# Substitutions in a nanobody modelled against TmoT

The target was the response regulator TmoT from Burkholderiaceae.

Target sequence: MDTSHIVSIVDDDDAVRLATASLVRSFGWDVNDFASAEAFLNSGRVDQTSFLISDIRMPGMSGIELHDCLLKQGHAPPTIFITAFPTAVLHAQTQAQGALALLEKPVDANVIAHWLTTALGSP

Starting nanobody (both chains numbered sequentially): QVQLVESGGGLVQAGGSLRLSCAASESLSRFLRFGWFRQAPGPEREFVATIFIRVDTTYYRNSVKGRFTISRDNAKNTVYLQMNNMKPEDTAVYYCAARRRGGGYSVSAYTYWGQGTQVTVSS

All structures, and every gain or loss described, were computed rather than measured.

## Mutant 1: G103S

The binder's Gly103, in CDR3, grazed target residues Asp47 to Ser50. With G103S, predicted recognition deteriorated sharply, and the starting design remained the incumbent. No reliable pose emerged, suggesting that this loop, as it stood, could not accommodate serine.

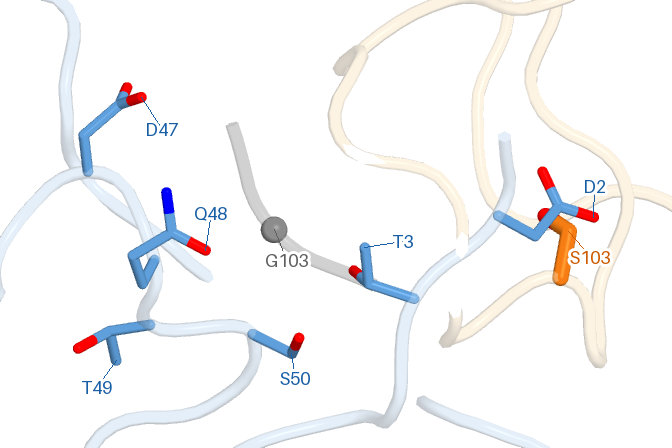
G103S overlaid on the earlier pose near target Asp47 to Ser50, with the old side chain gray, the new one orange and target residues blue. Only one of the repeated predictions is pictured each time, with dashes for its possible hydrogen bonds; some don't hold up in repeat predictions, and the text doesn't count them.

## Mutant 2: Y59W/R101L

Tyr59 in CDR2 brushed the target's Gly74 and Ala76, while Arg101 in CDR3 rested against its Asp2 and His5. The variant was predicted to bind far less strongly than the incumbent. Its docking was uncertain; either the bulkier ring or the lost positive charge could have been responsible.

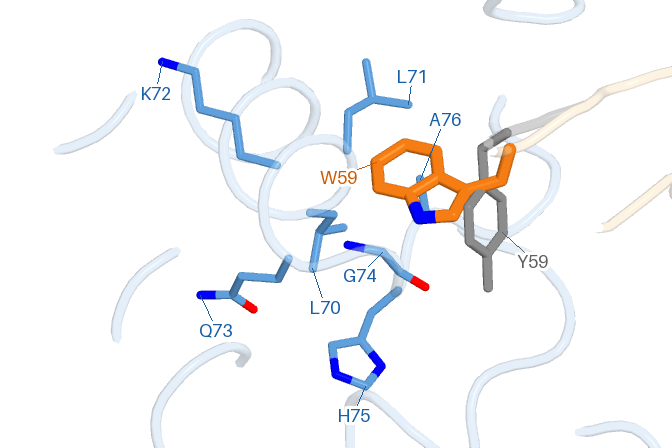
Y59W overlaid on the earlier pose beside target Leu70 to Ala76.

## Mutant 3: R100I

Arg100 in CDR3 made only glancing contact with target Asp2 and His5. R100I was predicted to reduce affinity greatly. The model found no convincing placement, perhaps because a branched hydrocarbon suited these polar surroundings poorly.

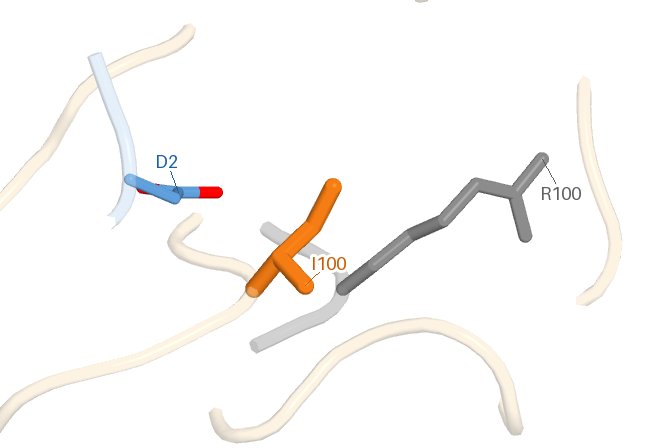
R100I near target Asp2.

## Mutant 4: V55F

Val55 in CDR2 nestled against the target's Leu100, Thr118 and Ala119. Following V55F, computed affinity decreased steeply. No dependable complex formed: phenylalanine preserved the hydrophobic character but was probably too large.

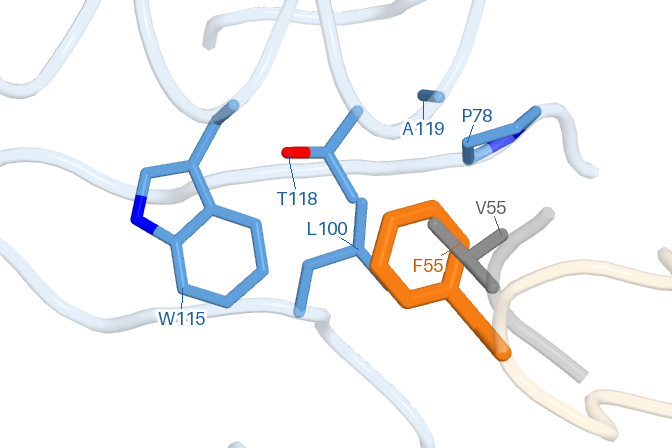
V55F among target Pro78, Leu100, Trp115, Thr118 and Ala119.

## Mutant 5: G103S/Y105I/T111R

Within CDR3, Gly103 skimmed target Asp47 to Ser50, Tyr105 lay against His75 and hydrogen-bonded to Asp47 through its backbone, and Thr111 had no steady partner. The triple mutant's modelled hold on the target was stronger, and it became the incumbent.

Ser103 formed backbone-to-backbone hydrogen bonds with target Asp47 and Thr49, offered its hydroxyl to the main chain of Thr49 and His75, and touched Pro77. Ile105 met target Gly74, while Arg111 made no lasting contact. The binder's Arg33 also bonded to the Gly74 backbone, and its Arg99 gained a salt bridge with Asp47. Since G103S alone had fared badly, serine apparently depended on one or both companion substitutions, possibly to reposition the loop.

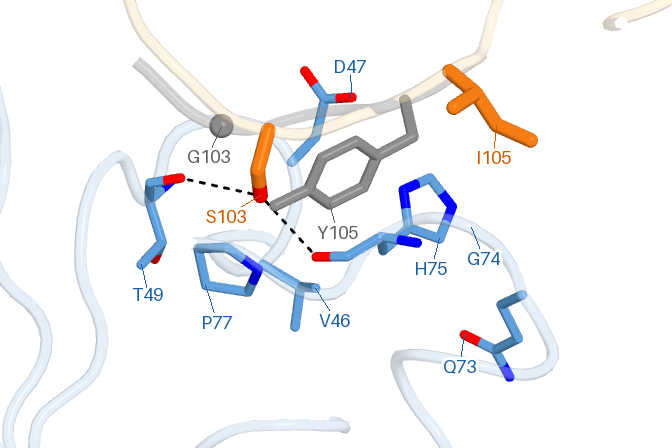
G103S and Y105I near target Asp47, Thr49, Gly74, His75 and Pro77, with the old binder overlaid on the new pose.

## Mutant 6: S103L

Ser103 now linked CDR3 to target Asp47, Thr49 and His75. On introducing S103L, predicted recognition deteriorated drastically. No trustworthy pose remained, plausibly because leucine added bulk and lacked a hydrogen-bonding side chain.

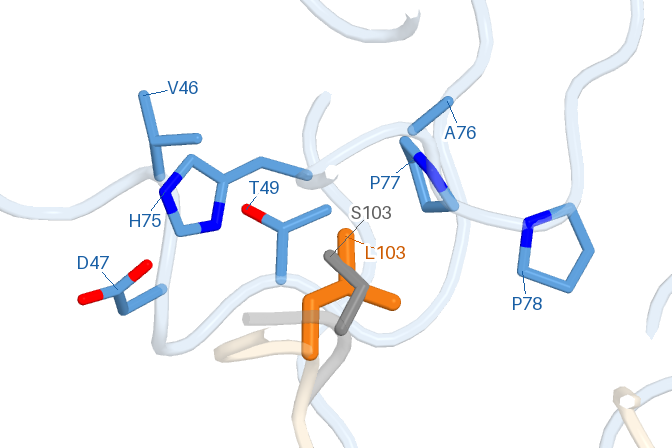
S103L near target Asp47, Thr49 and His75 to Pro78.

## Mutant 7: S103N

The same serine, whose hydroxyl reached the target's Thr49 and His75 backbone, became asparagine. This variant was expected to bind much less strongly than the incumbent.

Asn103 kept the main-chain pairing and the His75 bond and pressed against target His75 to Pro77, but its side chain missed Thr49. The binder's Arg33 and Arg99 lost their bonds to the target backbone. Polarity alone seemed insufficient, as the larger amide probably displaced its neighbours.

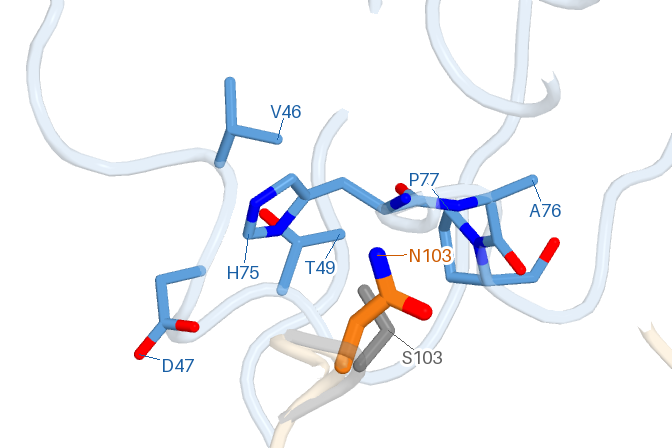
S103N near target Asp47, Thr49 and His75 to Pro77.

## Mutant 8: L32V/G102A

Leu32 in CDR1 leaned on target His5 and Ser50, and the backbone of Gly102 in CDR3 hydrogen-bonded to Ser50. The pair was predicted to reduce affinity severely. The binder could not be placed with confidence; valine may have been too short, or alanine too restrictive for the loop.

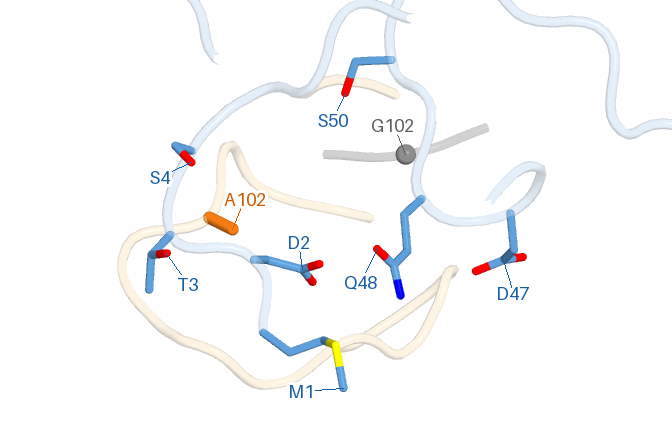
G102A overlaid on the earlier pose near target Met1 to Ser4, Asp47, Gln48 and Ser50.

## Mutant 9: F52D/G102N

Phe52 in CDR2 covered the target's Pro77 and Pro78, while Gly102 bonded to its Ser50. Following F52D/G102N, computed affinity fell far below the incumbent's. Docking was again unresolved. A carboxylate against nonpolar proline rings was a likely liability, although losing the glycine could also have mattered.

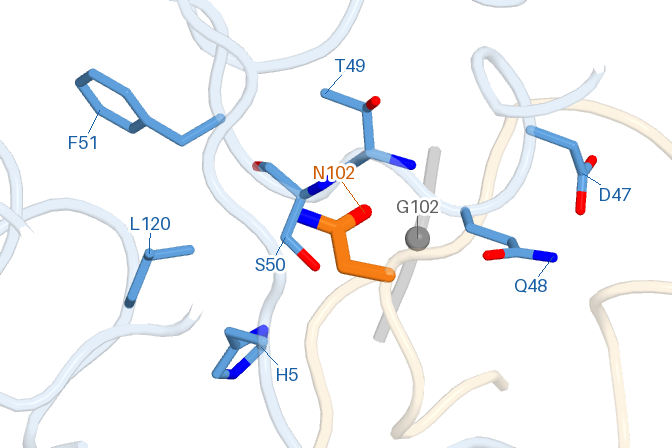
G102N overlaid on the earlier pose near target His5 and Asp47 to Phe51.

## Mutant 10: A109S

Ala109 in CDR3 lay just within reach of target Asp47. In the A109S variant, the predicted hold was stronger, making it the new incumbent. Ser109 hydrogen-bonded to Asp47, so the gain probably came from supplying the carboxylate with a donor at little cost in bulk.

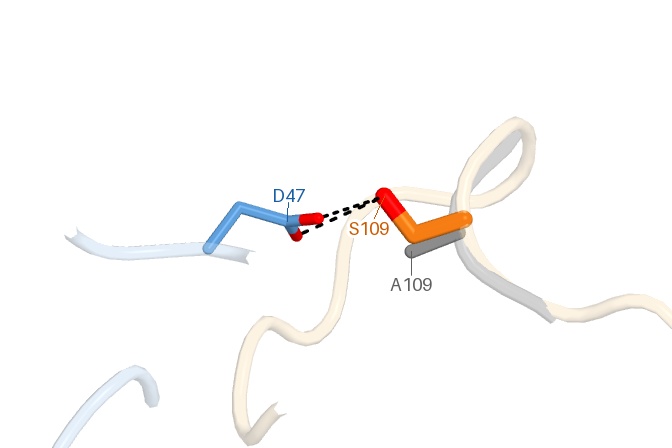
A109S beside target Asp47.

## Mutant 11: F52Y

Phe52 lay across target Pro77 and Pro78. With F52Y, modelled recognition deteriorated markedly.

Tyr52 retained only Pro78. The binder's Tyr59 shifted from target Gly74 to Ala76 and its Arg101 gained a bond to the Thr3 backbone, but the Arg99 salt bridge and Ile105's backbone bond to target His75 disappeared. The added hydroxyl apparently disturbed the seating of the whole binder.

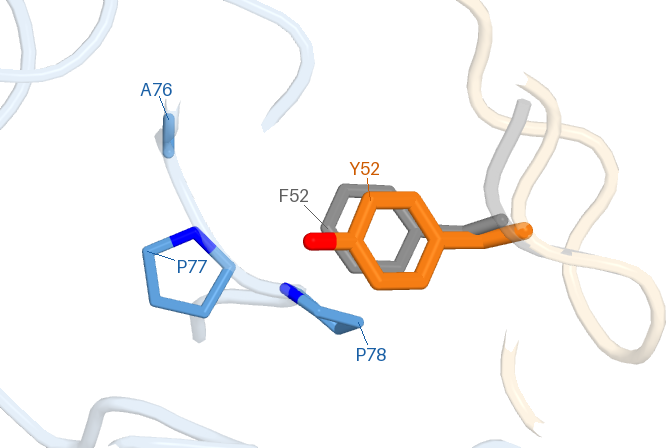
F52Y beside target Ala76, Pro77 and Pro78.

## Mutant 12: R111Y

Arg111 in CDR3 had no persistent target contact. The R111Y variant was predicted to bind less strongly than the incumbent.

Tyr111 likewise found no partner. The binder's Arg101 gained a bond to the target's Thr3 backbone, while Arg54 left target Thr118 and Ile105 lost its bond to His75. Any effect was presumably indirect, and the contacts did not reveal its cause.

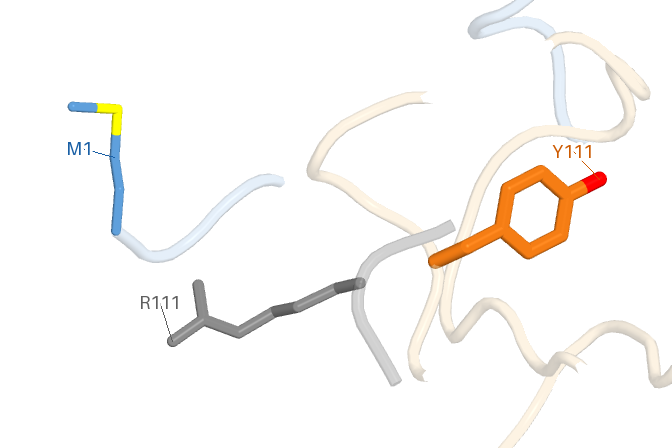
R111Y with target Met1.

## Mutant 13: F52M/R54Q/S109Y

Phe52 contacted the target's proline pair, Arg54 in CDR2 stretched along target Thr118 to Gly121, and Ser109 bonded to Asp47. Together, the substitutions were predicted to reduce affinity substantially.

Met52 touched only Pro78 and Gln54 only Ala119, although Tyr109 still bonded to Asp47. Despite new contacts from the binder's Leu32 and Ser103, Arg99 released target Asp47 and Val55 left Ala119. The thinner CDR2 packing and lost salt bridge offered an explanation, but no single substitution could be blamed.

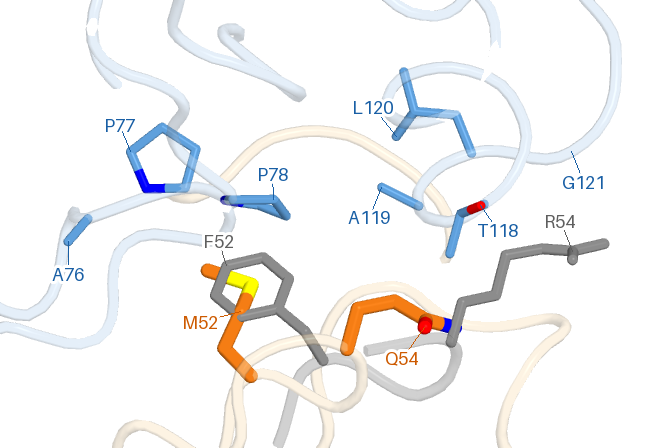
R54Q and F52M near target Ala76 to Pro78 and Thr118 to Gly121.

## Mutant 14: L32Q/T57L

Leu32 sat against target His5 and Ser50, whereas Thr57 in CDR2 had no stable contact. Following L32Q/T57L, expected affinity decreased greatly.

Leu57 reached target Pro78, but Gln32 kept only His5. The binder's Arg33 and Tyr59 both left target Gly74, Tyr59 moving to Ala76, and Arg54 left Thr118. Either substitution might have caused this rearrangement.

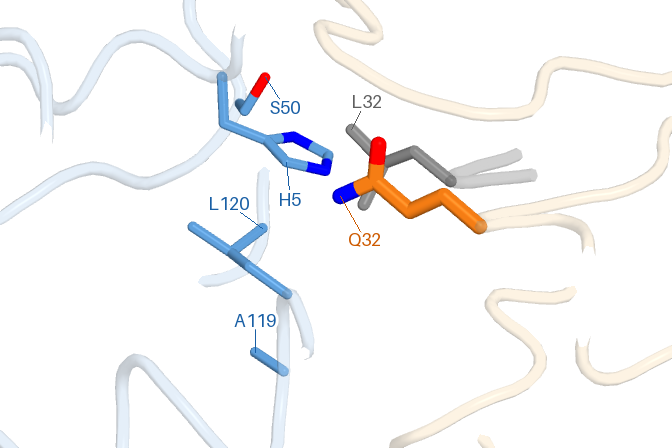
L32Q near target His5, Ser50, Ala119 and Leu120.

## Mutant 15: T57I/Y110F

Neither Thr57 in CDR2 nor Tyr110 in CDR3 touched the target consistently. The double mutant's computed hold was stronger, and it replaced the incumbent.

Ile57 lightly brushed target Gly98 and Leu100, Phe110 remained without a steady contact, and Ser103 lost its bond to target His75. Extra hydrophobic surface near Leu100 may have helped, but these contacts explained little, and the substitutions were not tested separately.

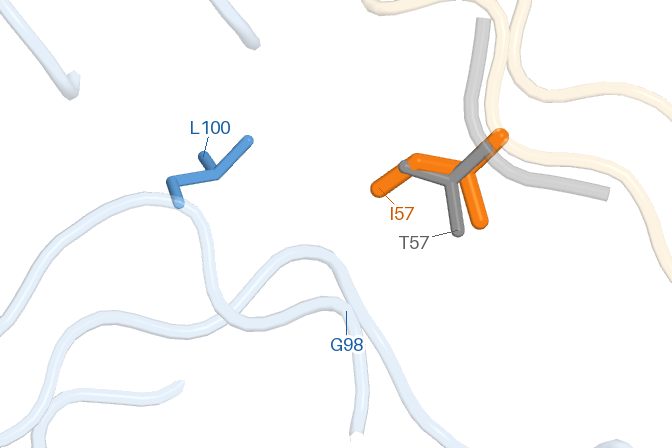
T57I near target Gly98 and Leu100.

## Mutant 16: G104D/I105L

In CDR3, Gly104 paired backbone to backbone with target Asp47, while Ile105 touched Gly74 and bonded through its main chain to His75. With G104D/I105L, predicted recognition deteriorated sharply.

Asp104 kept the pairing and bonded to His75, but brought its negative charge close to Asp47. Leu105 retained only Gly74. The binder's Arg54 and Ile57 gained contacts, while Arg33 lost target Gly74 and Tyr59 lost Lys72 and Gln73. Charge repulsion was a likely cause, though leucine may have contributed.

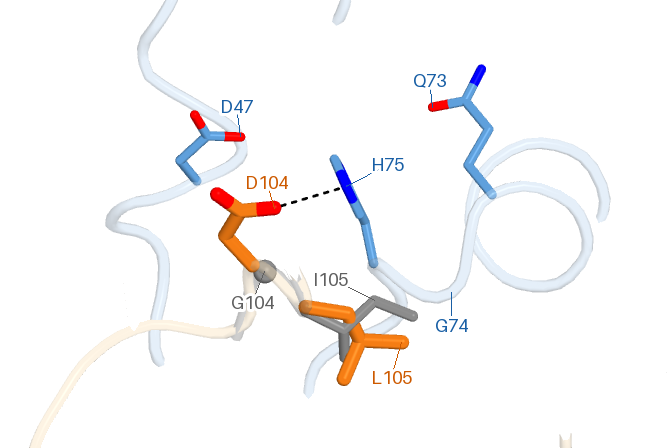
G104D and I105L near target Asp47 and Gln73 to His75.

## The resulting design

Mutant 15 was the best overall, carrying T57I/G103S/Y105I/A109S/Y110F/T111R. It had a confidently modelled interface and was predicted to bind far better than the starting nanobody.

Final sequence: QVQLVESGGGLVQAGGSLRLSCAASESLSRFLRFGWFRQAPGPEREFVATIFIRVDITYYRNSVKGRFTISRDNAKNTVYLQMNNMKPEDTAVYYCAARRRGSGISVSSFRYWGQGTQVTVSS

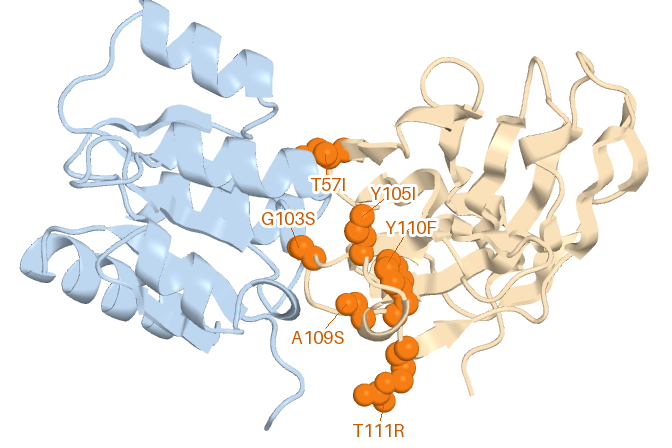
The final complex, with the target pale blue, the binder pale orange and side chains differing from the start as orange spheres.

## What the predictions favored

At the target's helical Asp47, the predictions favored a positive partner, the binder's Arg99, and a small hydroxyl donor, Ser109. They also favored a compact Gly102–Ser103–Gly104 stretch in CDR3, bonding to target Asp47, Thr49 and Ser50. Serine at 103 helped only in a design that also carried Ile105 and Arg111.

The best design met target Pro77 and Pro78 with the plain aromatic ring of Phe52, and the Leu100 and Thr118 to Gly121 surface with small, nonpolar Val55 and long Arg54. The binder's Arg33, Tyr59 and Ile105 hydrogen-bonded to the target's Lys72 to His75 segment, while Leu32 and Arg101 covered its N-terminal region around His5.

The predictions argued against bulk at binder positions 55 and 103, an added hydroxyl at 52, and replacing Arg100 with isoleucine or Arg111 with tyrosine. On evidence from combined substitutions only, they also discouraged replacing Leu32 or Gly102 and placing an acid beside the target's Asp47.